Q: The target is a DUF7689 domain-containing protein from unclassified Okeania.

Target sequence: MCGIRETFPGLSSDNYQLTSEPTTKYNGLAWAIGEQEKDRWWSPDPFGSYYWPHPVLREETLEAYTEVFQLYGYSRCPGNDEGFESGFEKVAIYCTEGKVLHTARQLSDGKWTSKLGKGQDISHKTLASLEGKSFGTVYRVLRRPKKSKNLL

Starting binder: HLTAYERRKQRLPRPIGKLVREFEKKKAKSSEKEIRKDLKDFLDDFRGGDFLDGDRAEALDVVRALLAAYRAFKAQ

Predicted starting complex, target first:
């Protein structure tokens, strides 16, 4: 069944791979930040049931998500450059009408990984291949220096 | 004919439309604590499974709107 390509029409047989890392311990934002080892979900929910770092406002906006990443050392890539840059790690924020719908994390080979819920992860060659109704469009690419200990 | 996105929504114990109708019926007789619990329970149905971050963002949008509507209703 090819439900993933129905959901993401930019995917083709040669631009993504399913990965085998299912988990319910953390969500895509937690993974993108690099905080997956703390086993918690990140969400700006209005009840405080999920983790959201102070002092960022609890809202789903591009501005709030950008501030979260900035607290964790990220800054904007000039021109939203998606290319691999040695010595940096990158993330991308997908939005529709100012509302964040997804975050992706760049792999060491320059491809991207995305969590599609608790069970299904993919690696994908381009950010554009996941654009559409479900995730919106890429609005911001951010980068931060890699820690030298993690450069392998 | 439903998209994969719409099919995921149909698997909720309570579709968004039903949540809104129940909210309208009970807001006059319910405390904010009761409303917040119901809305929180609804959000918890979006954890994991087939739901994407965008599905949860939509659910958050609805929940925020209903909580704001409740507070406005009670402030009259």

A: Every structure and binding outcome discussed here is a computational prediction, not a measurement.

Q: The first mutant changes binder Arg56 to Leu, Leu60 to His and Arg64 to Tyr. Arg56 rests on target Trp41, and Leu60 on target Pro44, Asp45 and Glu60. Arg64 hydrogen-bonds to the target's backbone and pairs with its Glu60. Would this tighten or loosen the grip?

A: Neither, the predictions suggest, so the starting design remains the incumbent, the best so far. The pose shifts, and Tyr64 keeps the backbone bonds but loses the salt bridge. His60 bonds to target Ser43 and Glu60, perhaps compensating.

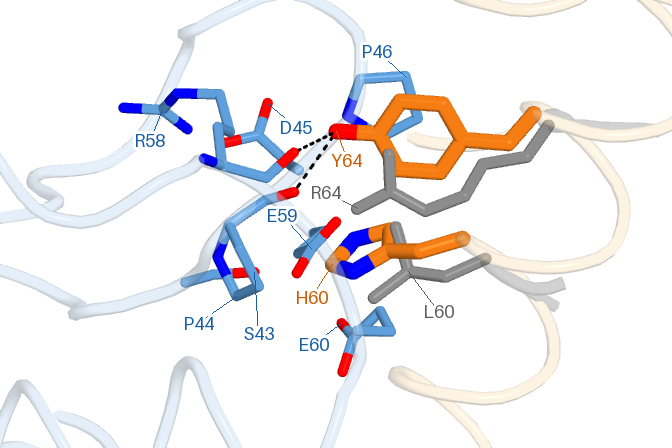
Arg64 to Tyr and Leu60 to His near target Ser43, Pro44 and Glu60, with old side chains gray, new ones orange and target residues blue. In every panel, a dashed line is a polar contact in that particular model; a bond that most other predictions lack is treated as absent in the text.

Q: Asp44, in the binder's second helix, hydrogen-bonds to target Tyr50. Is the binder worse after Asp44 to Glu?

A: No, it is predicted to bind better and becomes the incumbent. The bond persists, and binder Leu67 now meets target Phe47. The longer side chain probably reaches the tyrosine more comfortably.

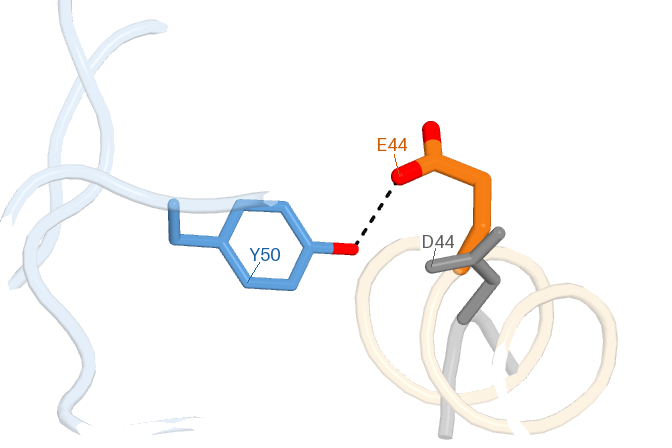
Asp44 to Glu beside target Tyr50.

Q: Next come Arg36 to Lys, Glu44 to Lys and Phe51 to Leu. Arg36 lies against target Phe47, Glu44 bonds to target Tyr50, and Phe51, in a loop, grazes target Gly117 and Lys118. Is this a weaker or stronger partner?

A: Weaker, in the model. Lys36 and Leu51 make similar contacts, but Lys44 cannot accept the tyrosine's hydrogen bond, a plausible cause.

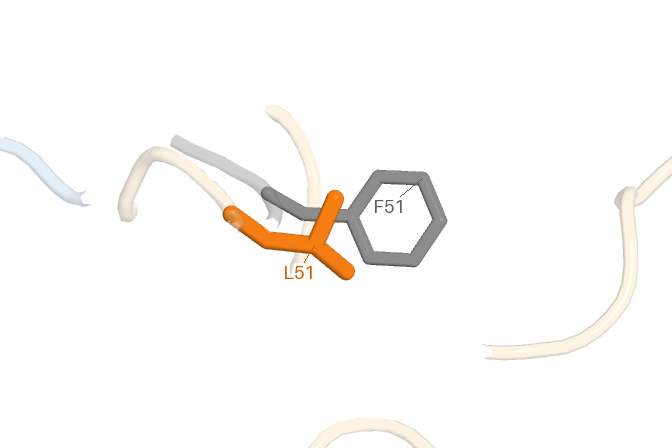
Phe51 to Leu, with no target residue close enough to draw.

Q: What do Arg7 to Tyr, Arg8 to Gln and Lys40 to Glu do to affinity? Both arginines, in the first helix, lack steady target contacts, while Lys40 leans on target Phe47.

A: They lower predicted affinity. Glu40 still leans there and Gln8 just brushes target Ser134, so the contacts leave the drop unexplained.

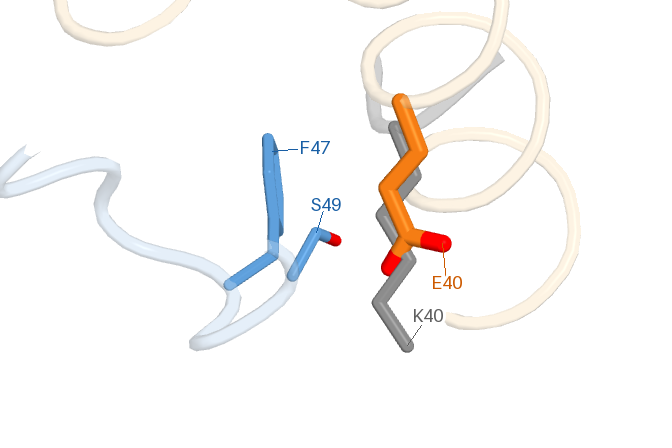
Lys40 to Glu near target Phe47 and Ser49.

Q: Arg56, in the third helix, rests on target Trp41. Does Arg56 to Ile undermine what the incumbent does well?

A: Yes, by prediction. Ile56 still meets Trp41, but despite gains elsewhere, binder Gly48 loses its backbone bond to target Lys118 and binder Leu67 leaves target Phe47. A side chain branched so near the backbone may fit poorly here.

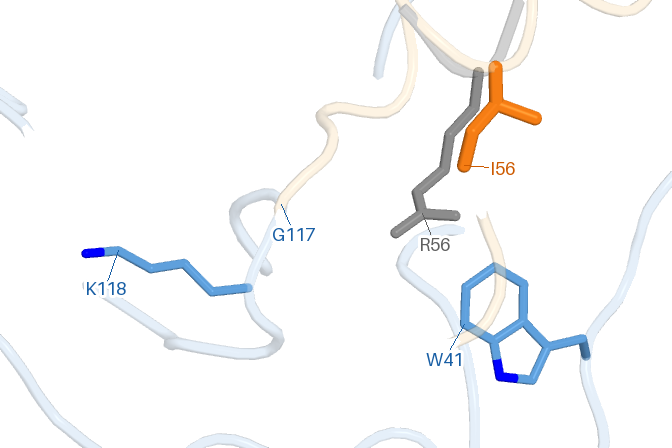
Arg56 to Ile near target Trp41, Gly117 and Lys118.

Q: Would Phe51 to Glu, Leu60 to Phe and Arg64 to Trp tighten or loosen the grip? Phe51 skims target Gly117 and Lys118, while the other two cover the target's Pro44 loop and Glu60.

A: Loosen it greatly, the model says, and no reliable placement emerges. Two bulky rings may crowd that loop, or a charge at 51 may unsettle the binder.

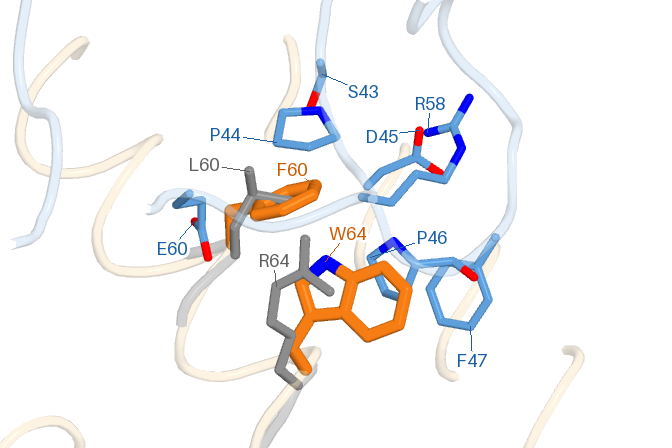
Arg64 to Trp and Leu60 to Phe, overlaid on the incumbent's pose near target Pro44, Pro46 and Glu60.

Q: Arg8 has no steady partner, and Asp61 pairs with target Lys99 while sitting near the like-charged target Glu60. Is the binder worse after Arg8 to Tyr and Asp61 to Gly?

A: Yes, it is expected to bind worse. Tyr8 finds no lasting contact, and both the salt bridge and binder Gly48's bond to target Lys118 vanish. Glycine may also destabilize the third helix.

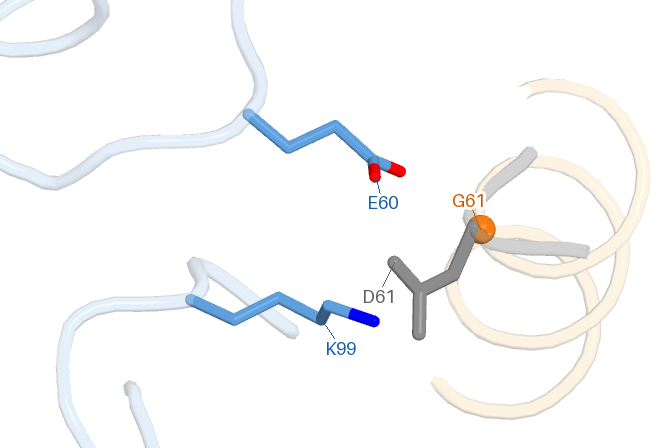
Asp61 to Gly near target Glu60 and Lys99.

Q: Gly48 ends the second helix with a backbone bond to target Lys118, which Gly49 grazes. Do Gly48 to Lys and Gly49 to Gln make a weaker or stronger partner?

A: Stronger, as modelled, and both mutations enter the incumbent. The new side chains contact little, but the neighboring binder residues rearrange. Asp50 and Asp53 form backbone bonds with target Lys118 and Leu116, respectively, and Leu52 moves from Leu116 onto Lys118. Replacing the flexible glycines may favor this loop shape.

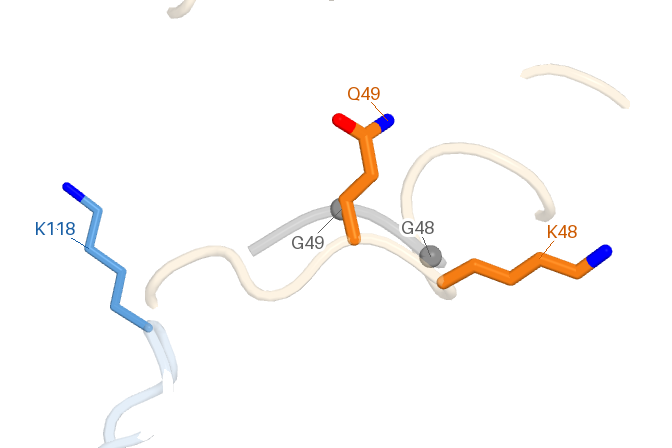
Gly48 to Lys and Gly49 to Gln near target Lys118.

Q: What do Glu44 to Met, Gly54 to Asp and Leu60 to Gln do to affinity? Glu44 bonds to target Tyr50, Gly54 lies near target Leu101, and Leu60 covers target Pro44, Asp45 and Glu60.

A: Predicted affinity falls sharply, with no trustworthy docking. Methionine removes the carboxylate that bonds to Tyr50, aspartate may not fit the glycine's space, and glutamine gives up hydrophobic packing. Any could be responsible.

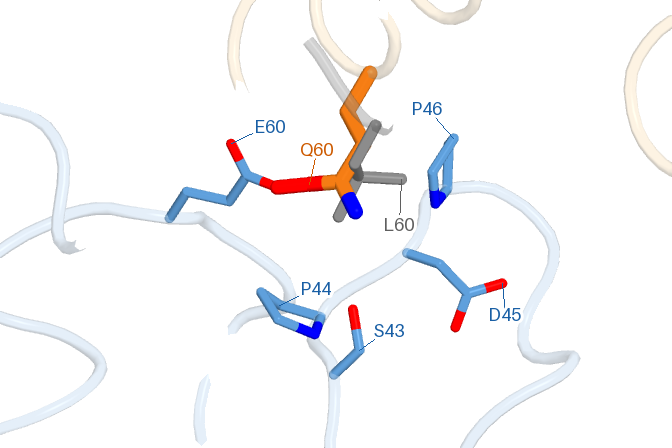
Leu60 to Gln near target Pro44, Asp45 and Glu60.

Q: Arg36 lies on target Phe47, Glu44 holds target Tyr50, and Lys48 brushes target Thr24. Do Arg36 to Gln, Glu44 to Asp and Lys48 to Gly undermine the incumbent?

A: Yes, severely, in the predictions. Gln36 and Asp44 keep those partners, but the loop slips back, regaining Gly48's bond and losing the backbone bonds of binder Asp50 and Asp53. Reversing two earlier mutations probably undoes their benefit.

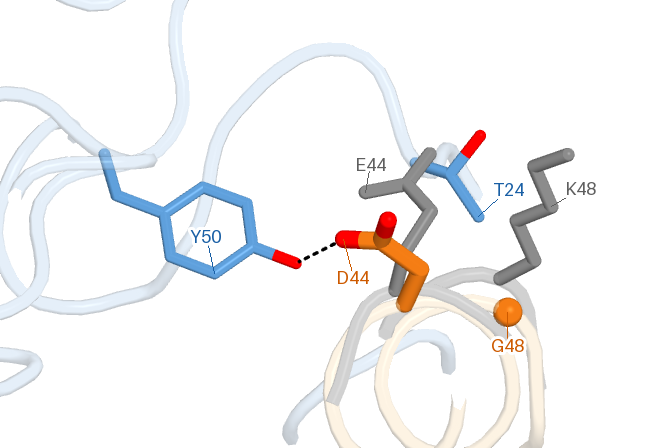
Glu44 to Asp and Lys48 to Gly near target Thr24 and Tyr50.

Q: Would Arg36 to Trp and Arg47 to Val tighten or loosen the grip? Arg36 meets target Phe47, while Arg47 lies across target Trp41 and Tyr50 and bonds to the backbone of target Thr24.

A: The modelled grip is far looser, and the binder's position is uncertain. Valine has neither arginine's reach nor its hydrogen-bonding tip, though the bulk of Trp36 could also matter.

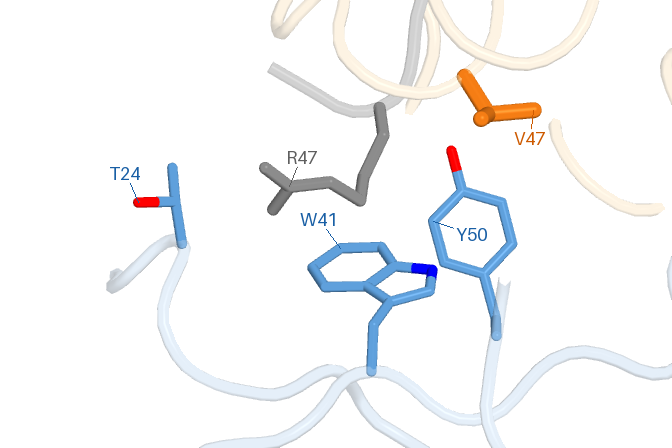
Arg47 to Val, overlaid on the incumbent's pose near target Thr24, Trp41 and Tyr50.

Q: Lys40 leans on target Phe47, and Phe51 skims target Leu116 through Lys118. Is the binder worse after Lys40 to Gly and Phe51 to Gln?

A: Yes, far worse by prediction. Gly40 hardly reaches Phe47 and may weaken its own helix. Gln51 touches the target only lightly, as Phe51 does, so any cost there may lie in the binder's own packing.

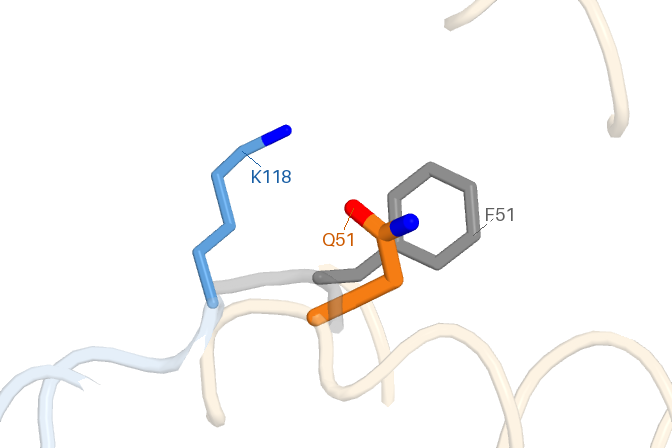
Phe51 to Gln near target Lys118.

Q: Lys18 and Lys26, in the first helix, have no steady target contacts, and Arg36 rests on target Phe47. Do Lys18 to Glu, Lys26 to Arg and Arg36 to Gln make a weaker or stronger partner?

A: Neither, as computed, so the incumbent stays. Gln36 keeps the packing, suggesting that its charge is optional. Binder Glu58 loses a salt bridge to target Lys99 without evident cost.

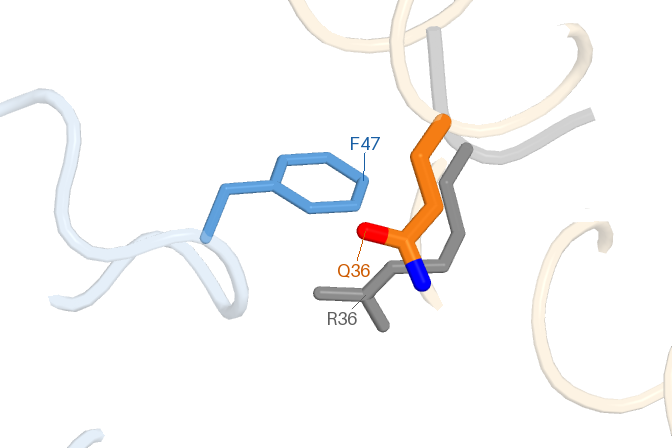
Arg36 to Gln beside target Phe47.

Q: What do Leu39 to Ser and Asp61 to Ser do to affinity? Leu39 touches target Phe47, and Asp61 pairs with target Lys99.

A: Predicted affinity holds steady, and neither is kept. Ser39 still touches Phe47, while the salt bridge and a backbone bond from binder Asp50 disappear. The bridge looks dispensable, perhaps because removing Asp61 also relieves repulsion from target Glu60.

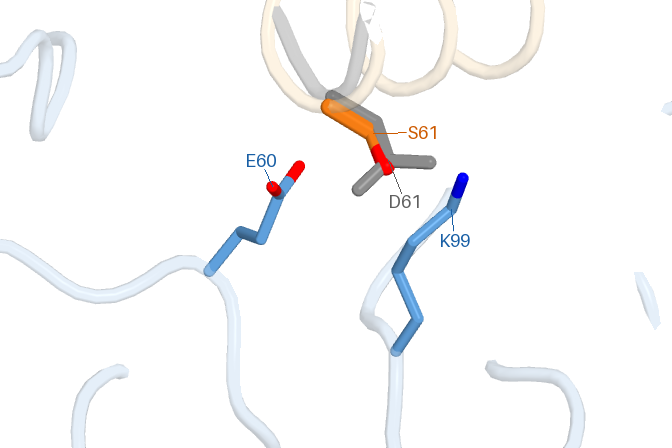
Asp61 to Ser near target Glu60 and Lys99.

Q: Phe51 skims target Leu116 through Lys118, and Ala57 sits against target Leu101. Do Phe51 to Ile and Ala57 to Gly undermine the incumbent?

A: Yes, heavily, according to the model. Gly57 loses the Leu101 contact, binder Asp50 loses bonds to target Lys118, and binder Glu44 loses its backbone bond to target Tyr50. Either mutation might disturb the loop and adjoining helix.

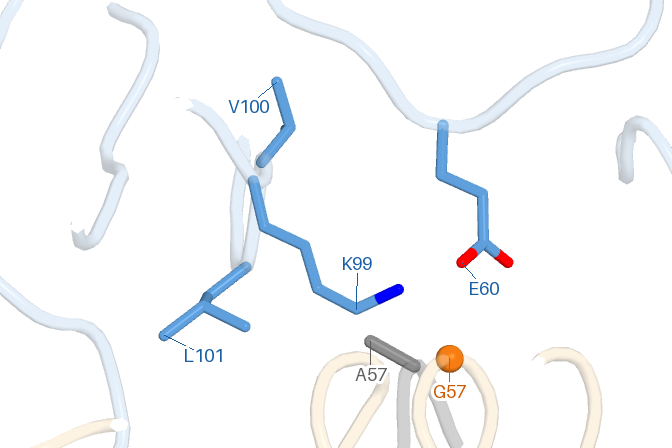
Ala57 to Gly near target Lys99, Val100 and Leu101.

Q: Would Pro13 to Ala, Arg36 to Gln and Arg56 to Trp tighten or loosen the grip? Pro13, in the first helix, has no steady target contact, Arg36 meets target Phe47, and Arg56 meets target Trp41.

A: Tighten it, the predictions say, and all three are kept. Trp56 spreads across target Trp41, Ser43 and Tyr50 and hydrogen-bonds to Ser43. The pose shifts: binder Asp50 loses its bonds to target Lys118 and Gly119, while binder Ala4 reaches target Glu6 and binder Tyr5 reaches target Lys133 and Ser134. The broad ring plausibly suits this aromatic patch, but removing a helix proline may help too, so the credit cannot be assigned.

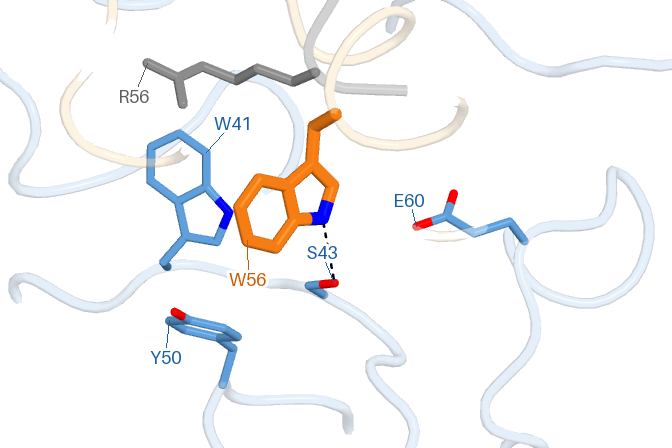
Arg56 to Trp near target Trp41, Ser43 and Tyr50.

Q: Which design is best overall?

A: This last mutant, predicted to bind far better than the start, with a confidently modelled interface. It carries Pro13 to Ala, Arg36 to Gln, Asp44 to Glu, Gly48 to Lys, Gly49 to Gln and Arg56 to Trp.

Final binder: HLTAYERRKQRLARPIGKLVREFEKKKAKSSEKEIQKDLKDFLEDFRKQDFLDGDWAEALDVVRALLAAYRAFKAQ

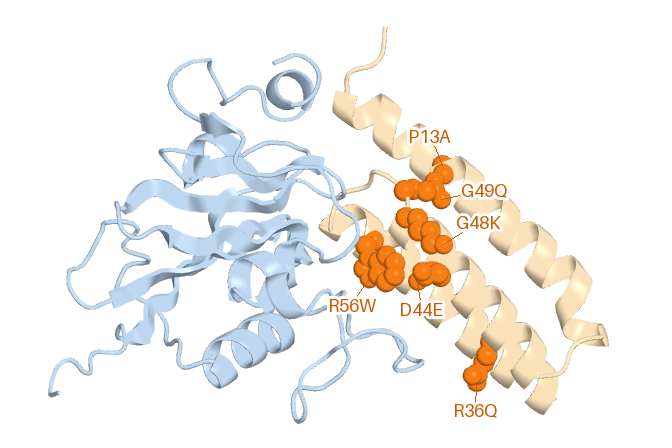
The final complex, with the target pale blue, the binder pale orange and side chains that differ from the start as orange spheres.

Q: What does this target want from a binder?

A: The predictions favor covering its aromatic residues. Binder positions 36, 39, 40, 43, 63 and 67 surround target Phe47 with aliphatic packing, though 36 tolerates glutamine and 39 serine. Around target Trp41 and Tyr50, they favor glutamate at 44, the only gain traced to a single mutation, a long arginine at 47 and probably tryptophan at 56.

They also favor Lys48 and Gln49 over two glycines, with binder Leu52 against target Leu116 and Phe135 and binder Gly54 bonding to the backbone of target Leu101. Along the target's Pro44 loop, leucine at 60 and a hydrogen-bond donor at 64 serve well.

They argue against isoleucine at 56 and, less certainly because these come only in combinations, against losing the acid at 44, shortening Arg47, replacing Phe51, pairing Phe60 with Trp64, or putting glycine at helical positions 40, 57 and 61.